# Side-chain replacements in a nanobody designed against ribosomal protein L7ae

The target is 50S ribosomal protein L7ae from Negativicutes.

Target sequence: MNDQKLASLLGLAQKAGKIASGELSVEKAVKSGKARLIIIASDSSDGTKKKYRDMSQYYQVPLHEVLTKQQLGNCIGKEYRAALTIVDKGFSNAVLKALMQ

Starting nanobody, numbered sequentially along the chain: QVQLQESGGGSVQAGGSLKLSCAASGRTTNFAFMGWFRQAPGQDREFVATIRRDGTAIYADSVKGRFTISRDNAKNTGYLQMNSLKPEDTAVYYCAAIESVVYVSRESYPYWGQGTQVTVSS

Co-folded model of the target and the binder:
Amino acid sequence: MNDQKLASLLGLAQKAGKIASGELSVEKAVKSGKARLIIIASDSSDGTKKKYRDMSQYYQVPLHEVLTKQQLGNCIGKEYRAALTIVDKGFSNAVLKALMQ
Amino acid sequence: QVQLQESGGGSVQAGGSLKLSCAASGRTTNFAFMGWFRQAPGQDREFVATIRRDGTAIYADSVKGRFTISRDNAKNTGYLQMNSLKPEDTAVYYCAAIESVVYVSRESYPYWGQGTQVTVSS
Repeated sequence: MNDQKLASLLGLAQKAGKIASGELSVEKAVKSGKARLIIIASDSSDGTKKKYRDMSQYYQVPLHEVLTKQQLGNCIGKEYRAALTIVDKGFSNAVLKALMQ
Repeated sequence: QVQLQESGGGSVQAGGSLKLSCAASGRTTNFAFMGWFRQAPGQDREFVATIRRDGTAIYADSVKGRFTISRDNAKNTGYLQMNSLKPEDTAVYYCAAIESVVYVSRESYPYWGQGTQVTVSS
């Protein structure tokens, strides 16, 4: 049910310039302390999921798994995306709230 | 192995205040999120508020501005200050916690307290 709200929030965050997407960009945002929430696609490979789980645990950045790679890319007007991160506290809190409800 | 114990529930008149506490004990002391849910008779359990280890708080719309969630990481204790209480806040309030930041969602809360009754009369 909340997948459509989540996709809309991610689209708004992208429009505001608050999404980093793609492996290198997400990694940079996490390591620099800018990443507030990591989203990975549910159909990502086990290796990809492990990479982001380990990154989430090490840097203490919340992680959620949802949507497909196609859906994540579409939310932000891009092609397939295995992962993205929100780099804004306000948008991150809005998404976390939606995940808790 | 991990136990959560709520306290501070009770009865109060509309407009009153209560402060709930949730003491955590067991093998882990560093929960990524500590939160509160509530359940009125005949209804599904609903999200109230959650707070990250770093103090970032998230509230349901129905309680925002009236409730304040906080935590003391050194004491393994979470708190919910409830002000301007309304009869519709009447429910059993449950403390819940998530150990890890990995896979955060409503479904990720593996640890729950027994619940504490809050009753708000008009």

All structures and outcomes here are computed predictions of the interface, not measurements.

## Arg52Leu

Replacing Arg52 with leucine in the binder's CDR2 improves predicted binding. The arginine packs against target Pro62, whereas leucine only grazes it, and binder Thr50 eases off target Met100. The contacts do not explain the gain, though an uncharged residue may suit this nonpolar patch better. The variant becomes the parent, the design on which further replacements are made.

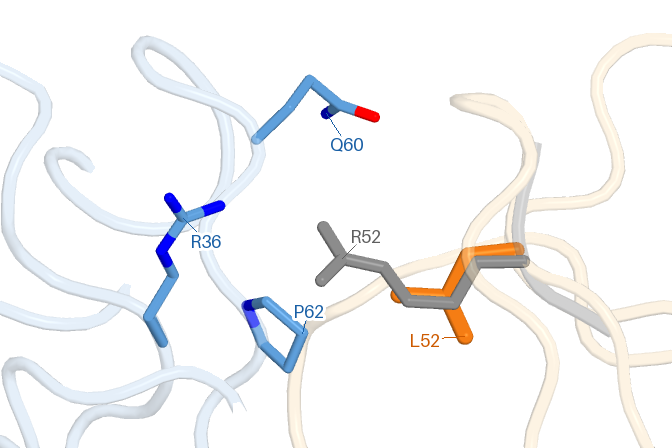
Arg52Leu near target Arg36, Gln60 and Pro62, with the old side chain gray, the new one orange and target residues blue. Here and below, any dashes link polar atoms that lie close in one sampled model; a bond that most other predictions lack is treated as absent in the text.

## Tyr103Ile

Tyr103Ile, in CDR3, leaves the ranking about level. Tyrosine hydrogen-bonds to target Arg53 and Glu65 and packs against both and Leu63. Isoleucine retains only the backbone hydrogen bond to Leu63, while binder Thr56 gains a hydrogen bond to target Lys89. The tyrosine side chain appears dispensable despite its contacts. The parent is retained.

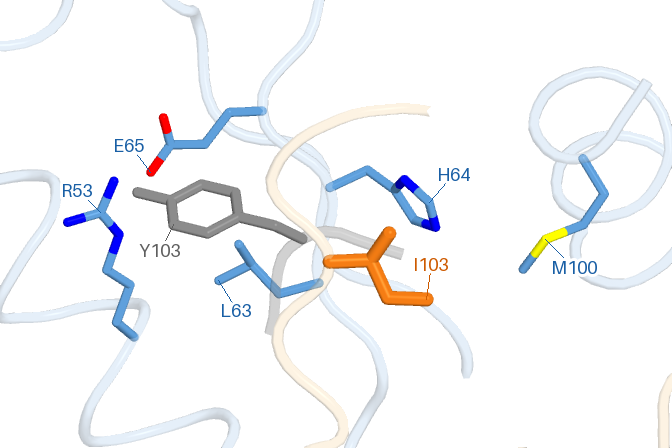
Tyr103Ile with target Arg53, Leu63, His64, Glu65 and Met100.

## Arg53Tyr + Glu107Asp

The variant carrying Arg53Tyr + Glu107Asp ranks worse and is dropped. In CDR2, tyrosine loses the hydrogen bond from binder Arg53 to target Gln60 and forms nothing stable in its place. CDR3 position 107 has no lasting target contact with either acid. The lost bond is a plausible cause, but the replacements are not tested separately.

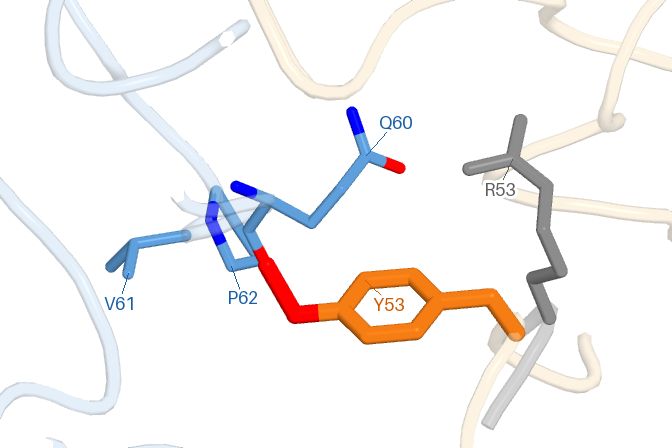
Arg53Tyr beside target Gln60, Val61 and Pro62.

## Phe33His

With Phe33His in CDR1, the modelled interface deteriorates sharply. Phenylalanine packs against target Pro62 and Met100, and the smaller, more polar histidine holds neither. CDR3 also loosens: Tyr103 stops packing on target Leu63, and Val104 loses its Pro62 contact and its backbone bond to Leu63. This suggests that the nonpolar ring helps seat the neighbouring loop. Phe33 stays.

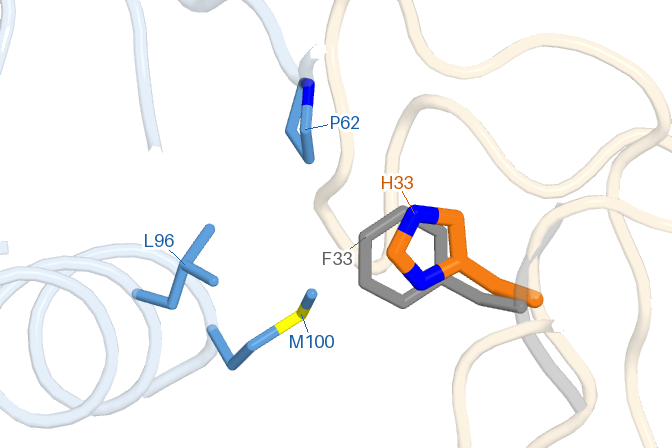
Phe33His with target Pro62, Leu96 and Met100.

## Thr50Ala

Predicted binding is reduced by Thr50Ala in CDR2. Threonine only brushes target Met100, and alanine makes no steady contact. Binder Arg106 also loses its packing on Met100 and its backbone bond to target Leu99. Thr50 may therefore support the arrangement around the methionine, and it is kept.

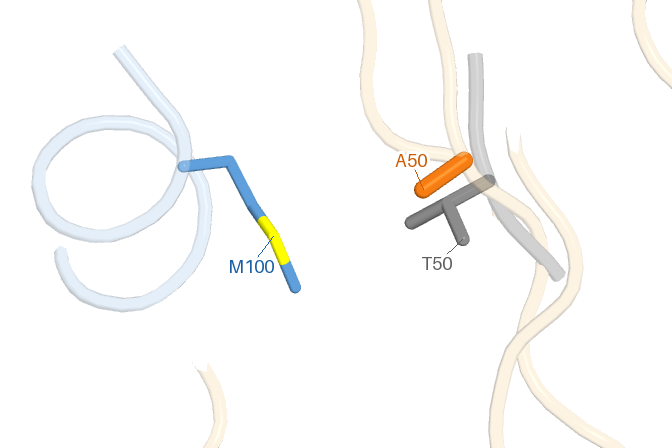
Thr50Ala next to target Met100.

## Arg53Ser + Thr56Arg

Together, the CDR2 replacements Arg53Ser + Thr56Arg leave predicted binding essentially unchanged. Serine gives up the hydrogen bond to target Gln60. Where Thr56 skims target Lys89 and Asn93, the longer arginine packs on Lys89 and hydrogen-bonds to Ser92 and the Arg36 backbone. Gain and loss may cancel, or both may be minor. Neither replacement is adopted.

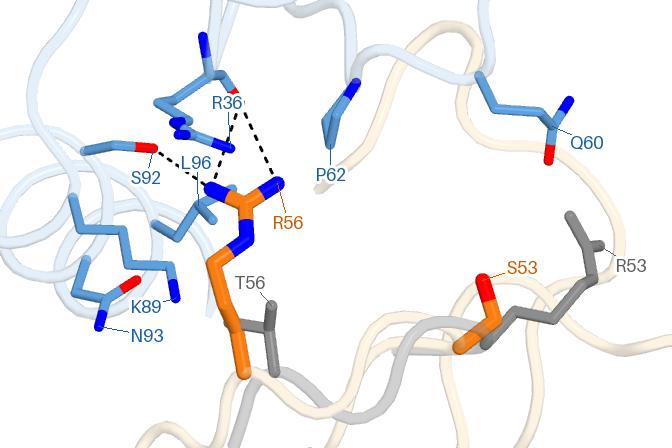
Arg53Ser + Thr56Arg with target residues including Arg36, Gln60, Lys89 and Ser92.

## Arg106Tyr + Tyr109Asp

Arg106Tyr + Tyr109Asp, both in CDR3, ranks far worse. In the parent, both residues pack on target Met100, and Arg106 makes a backbone bond to Leu99. The variant docks differently: Tyr106 lies against target Gln14, Lys15 and Cys75 to Gly77, with a backbone bond to Asn74, while Asp109 forms a salt bridge with Lys15. Disturbing the cover over Met100 may destabilize the original pose, although neither replacement can be blamed alone. The pair is discarded.

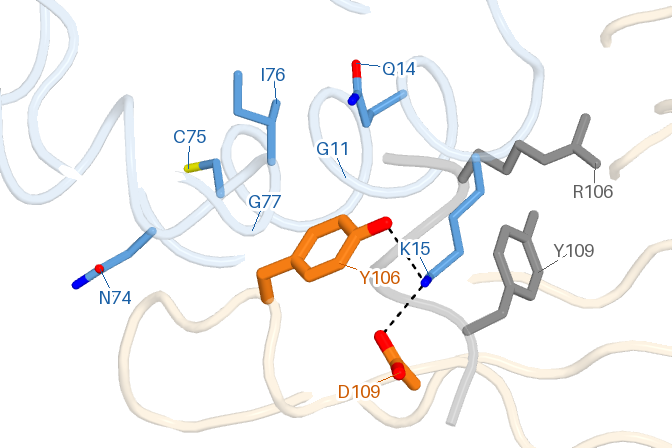
Arg106Tyr + Tyr109Asp, with the old binder laid onto the new pose, near target Gln14, Lys15 and Asn74 to Gly77.

## Tyr103Ser + Tyr109Phe

The modelled interface improves with Tyr103Ser + Tyr109Phe in CDR3. Serine sheds the tyrosine's contacts with target Arg53 and Glu65 and only just reaches Leu63. Phe109 packs on target Met100 as tyrosine does, and binder Val102 gains packing on target Ser56. A smaller residue at 103 may let the loop settle, or a ring without a hydroxyl may suit the methionine better. The effects cannot be separated, and both replacements enter the parent.

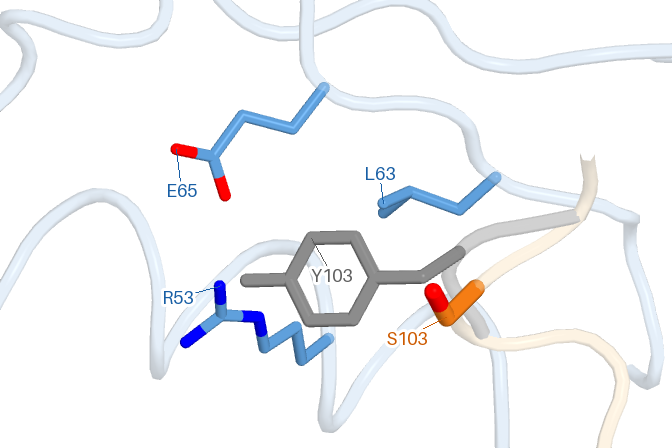
Tyr103Ser with target Arg53, Leu63 and Glu65.

## Val102Pro + Val104Ile

Predicted binding is greatly reduced by Val102Pro + Val104Ile in CDR3. Pro102 packs on target Arg53 instead of Ser56 and Gln57. Ile104 keeps the contacts with target Pro62 and His64, but both it and binder Val101 lose their backbone bonds to Leu63. Val101 also leaves target Val61, and binder Ser100 loses its hydrogen bond to Gln57. New contacts between binder Thr56 and target Lys89 do not compensate. Proline's rigidity, isoleucine's extra bulk or both probably distort the pairing with the target strand. Both valines stay.

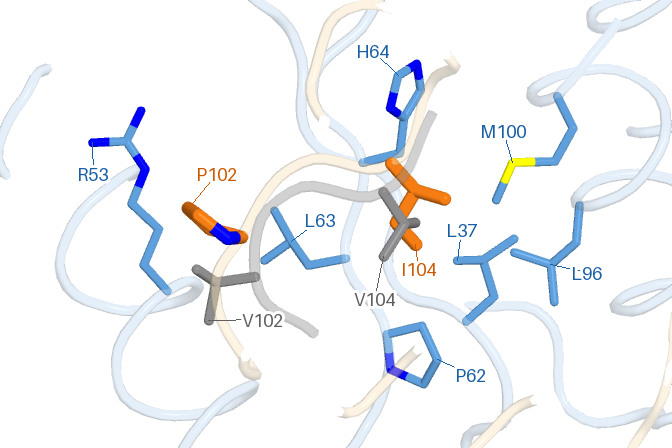
Val102Pro + Val104Ile with target residues including Arg53, Pro62, Leu63 and His64.

## Ser105Arg

The CDR3 variant Ser105Arg ranks worse than the parent. Serine lightly touches target His64, Leu99 and Met100. Arginine packs on His64 and Leu99, but binder Val102 loses its contact with target Ser56. The long, charged side chain may shift the loop unfavorably, and it is not carried forward.

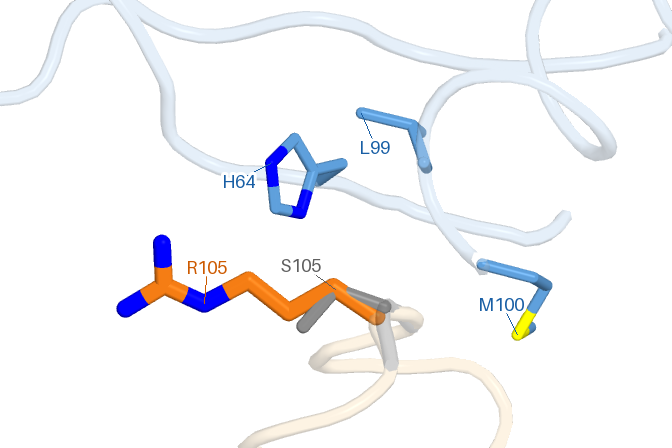
Ser105Arg near target His64, Leu99 and Met100.

## Phe33Tyr + Ser105Arg

Combining Phe33Tyr with Ser105Arg reduces predicted binding relative to the parent. Tyr33 hydrogen-bonds to target His64 and packs on Leu96 and Met100, but leaves Pro62, while Arg105 makes no stable contact. Binder Thr50 gains packing on Met100, and Ser103 gains backbone bonds to target Leu63 and Glu65. However, Val101 and Val104 both come off Pro62, and Val104 loses its backbone bond to Leu63. Because Ser105Arg is unfavorable alone, the tyrosine's share is uncertain. The parent stands.

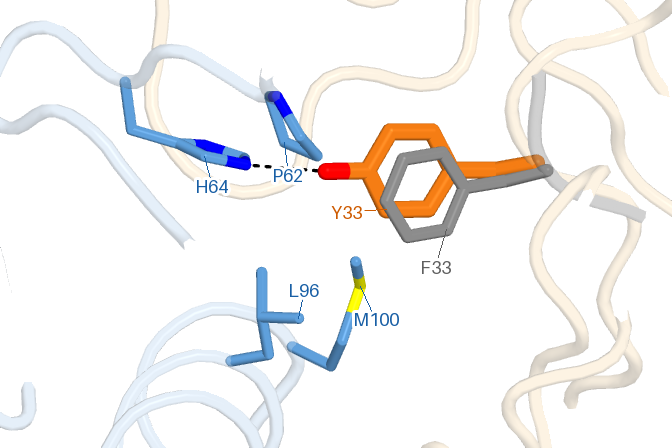
Phe33Tyr with target Pro62, His64, Leu96 and Met100.

## Leu52Tyr

Leu52Tyr makes little difference to the ranking. Leucine sits loosely against target Pro62 and Leu96, whereas tyrosine packs on Pro62 and hydrogen-bonds to the Gln60 backbone. Binder Thr50 gains packing on target Met100, but Val101 comes off Pro62 and Val102 off Ser56. CDR2 seems to gain about what CDR3 loses, and leucine remains.

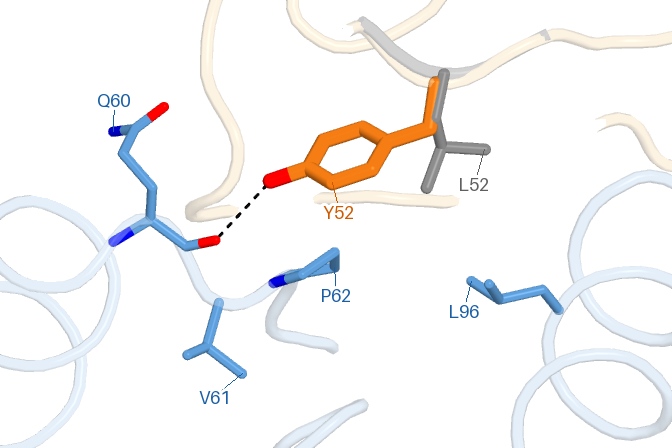
Leu52Tyr with target Gln60, Val61, Pro62 and Leu96.

## Phe33Asp

Phe33Asp ranks far worse and is rejected. The variant cannot be placed reliably on the target, so its contacts are unknown. A short, charged side chain is probably a poor substitute for the ring that covers target Pro62 and Met100, consistent with the histidine result.

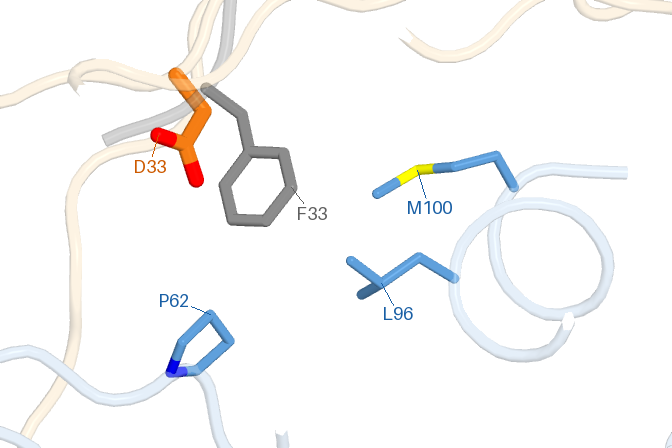
Phe33Asp, laid onto the parent's pose, with target Pro62, Leu96 and Met100.

## Thr56Ile

Predicted binding is about the same with Thr56Ile. Threonine grazes target Lys89 and Asn93, and isoleucine grazes only Asn93. This polar edge of the site appears to offer little to a more hydrophobic side chain. The parent keeps Thr56.

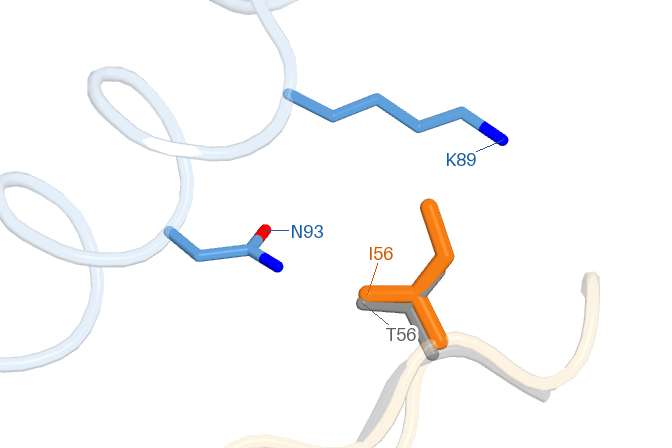
Thr56Ile beside target Lys89 and Asn93.

## Ile98Leu

Ile98Leu, at the start of CDR3, ranks better and is carried forward. Neither residue touches the target consistently, so the contacts give no explanation. Moving the side-chain branch away from the backbone may alter packing within the nanobody and help position the loop.

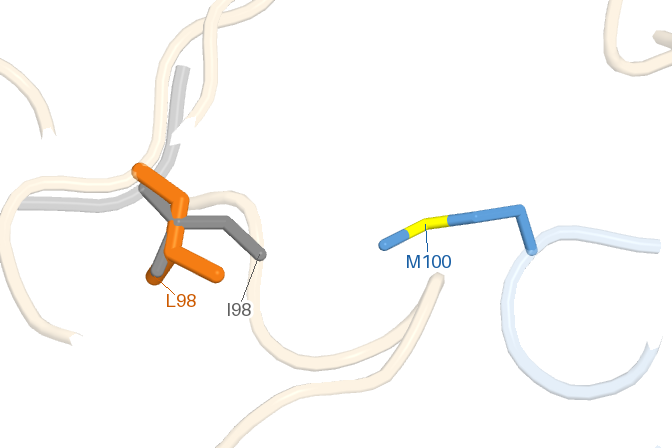
Ile98Leu shown with target Met100.

## Val102Asn

The modelled interface holds about steady with Val102Asn. Valine packs on target Ser56 and Gln57, whereas asparagine packs against and hydrogen-bonds to target Arg53. Binder Arg106 also gains a hydrogen bond to the target's Met100 backbone. This polar helix face appears to accept either compact residue, and valine is retained.

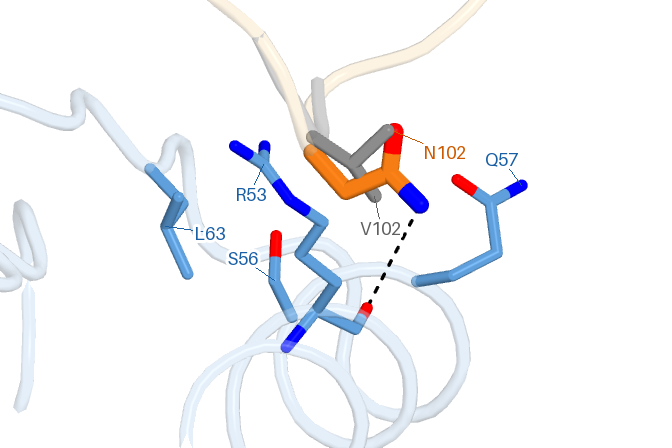
Val102Asn with target Arg53, Ser56, Gln57 and Leu63.

## Val102Trp

With Val102Trp, predicted binding is strongly reduced. Tryptophan packs on target Arg53 and Leu63 in place of Ser56 and Gln57, and binder Val101 and Val104 both lose their packing on target Pro62. The bulky ring probably pushes the loop out of position. The replacement is not kept.

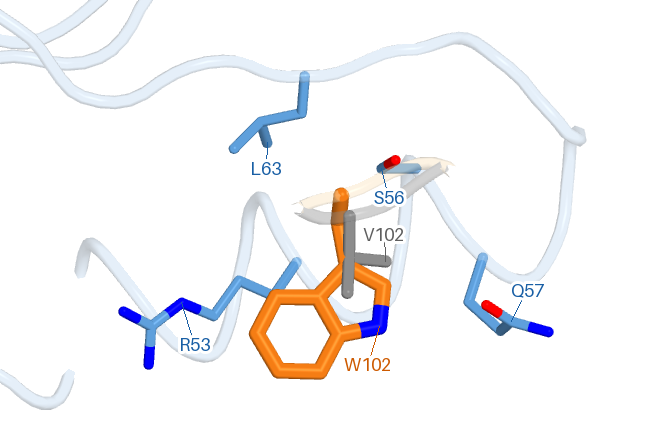
Val102Trp with target Arg53, Ser56, Gln57 and Leu63.

## Final design

The best design carries Arg52Leu + Ile98Leu + Tyr103Ser + Tyr109Phe. It ranks far better than the starting nanobody, and its interface is predicted with confidence.

Final sequence: QVQLQESGGGSVQAGGSLKLSCAASGRTTNFAFMGWFRQAPGQDREFVATILRDGTAIYADSVKGRFTISRDNAKNTGYLQMNSLKPEDTAVYYCAALESVVSVSRESFPYWGQGTQVTVSS

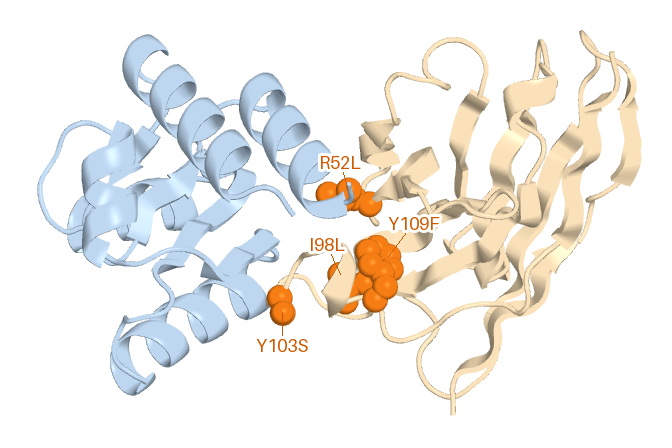
The final complex, with the target pale blue, the binder pale orange and side chains that differ from the start as orange spheres.

## What the predictions favor

The predictions favor nonpolar cover over target Pro62 and Met100. Binder Phe33 spans both, and Phe47, Arg106 and Phe109 also pack on Met100, with Thr50 apparently in support. They also favor a CDR3 that lies along the target strand, with Val101 and Val104 packing on Pro62 and making backbone bonds to Leu63. Around this core, binder Ile58 rests on target Asn93, Leu96 and Lys97, Asp61 forms a salt bridge with Lys97, and Arg53 hydrogen-bonds to Gln60. Ile58, Asp61, Phe47 and Val101 are never varied, so their importance is inferred from contacts alone.

In the binder, the models prefer an uncharged residue at 52, leucine at 98, a compact valine or asparagine at 102, and serine at 103 together with phenylalanine at 109. Position 56 appears tolerant. They disfavor histidine or aspartate at 33, alanine at 50, tryptophan at 102 and arginine at 105, as well as the pairs Arg53Tyr + Glu107Asp, Val102Pro + Val104Ile and Arg106Tyr + Tyr109Asp. Added contacts are not expected to help when they come at the cost of the packing on Pro62 and Met100 or the backbone pairing with Leu63.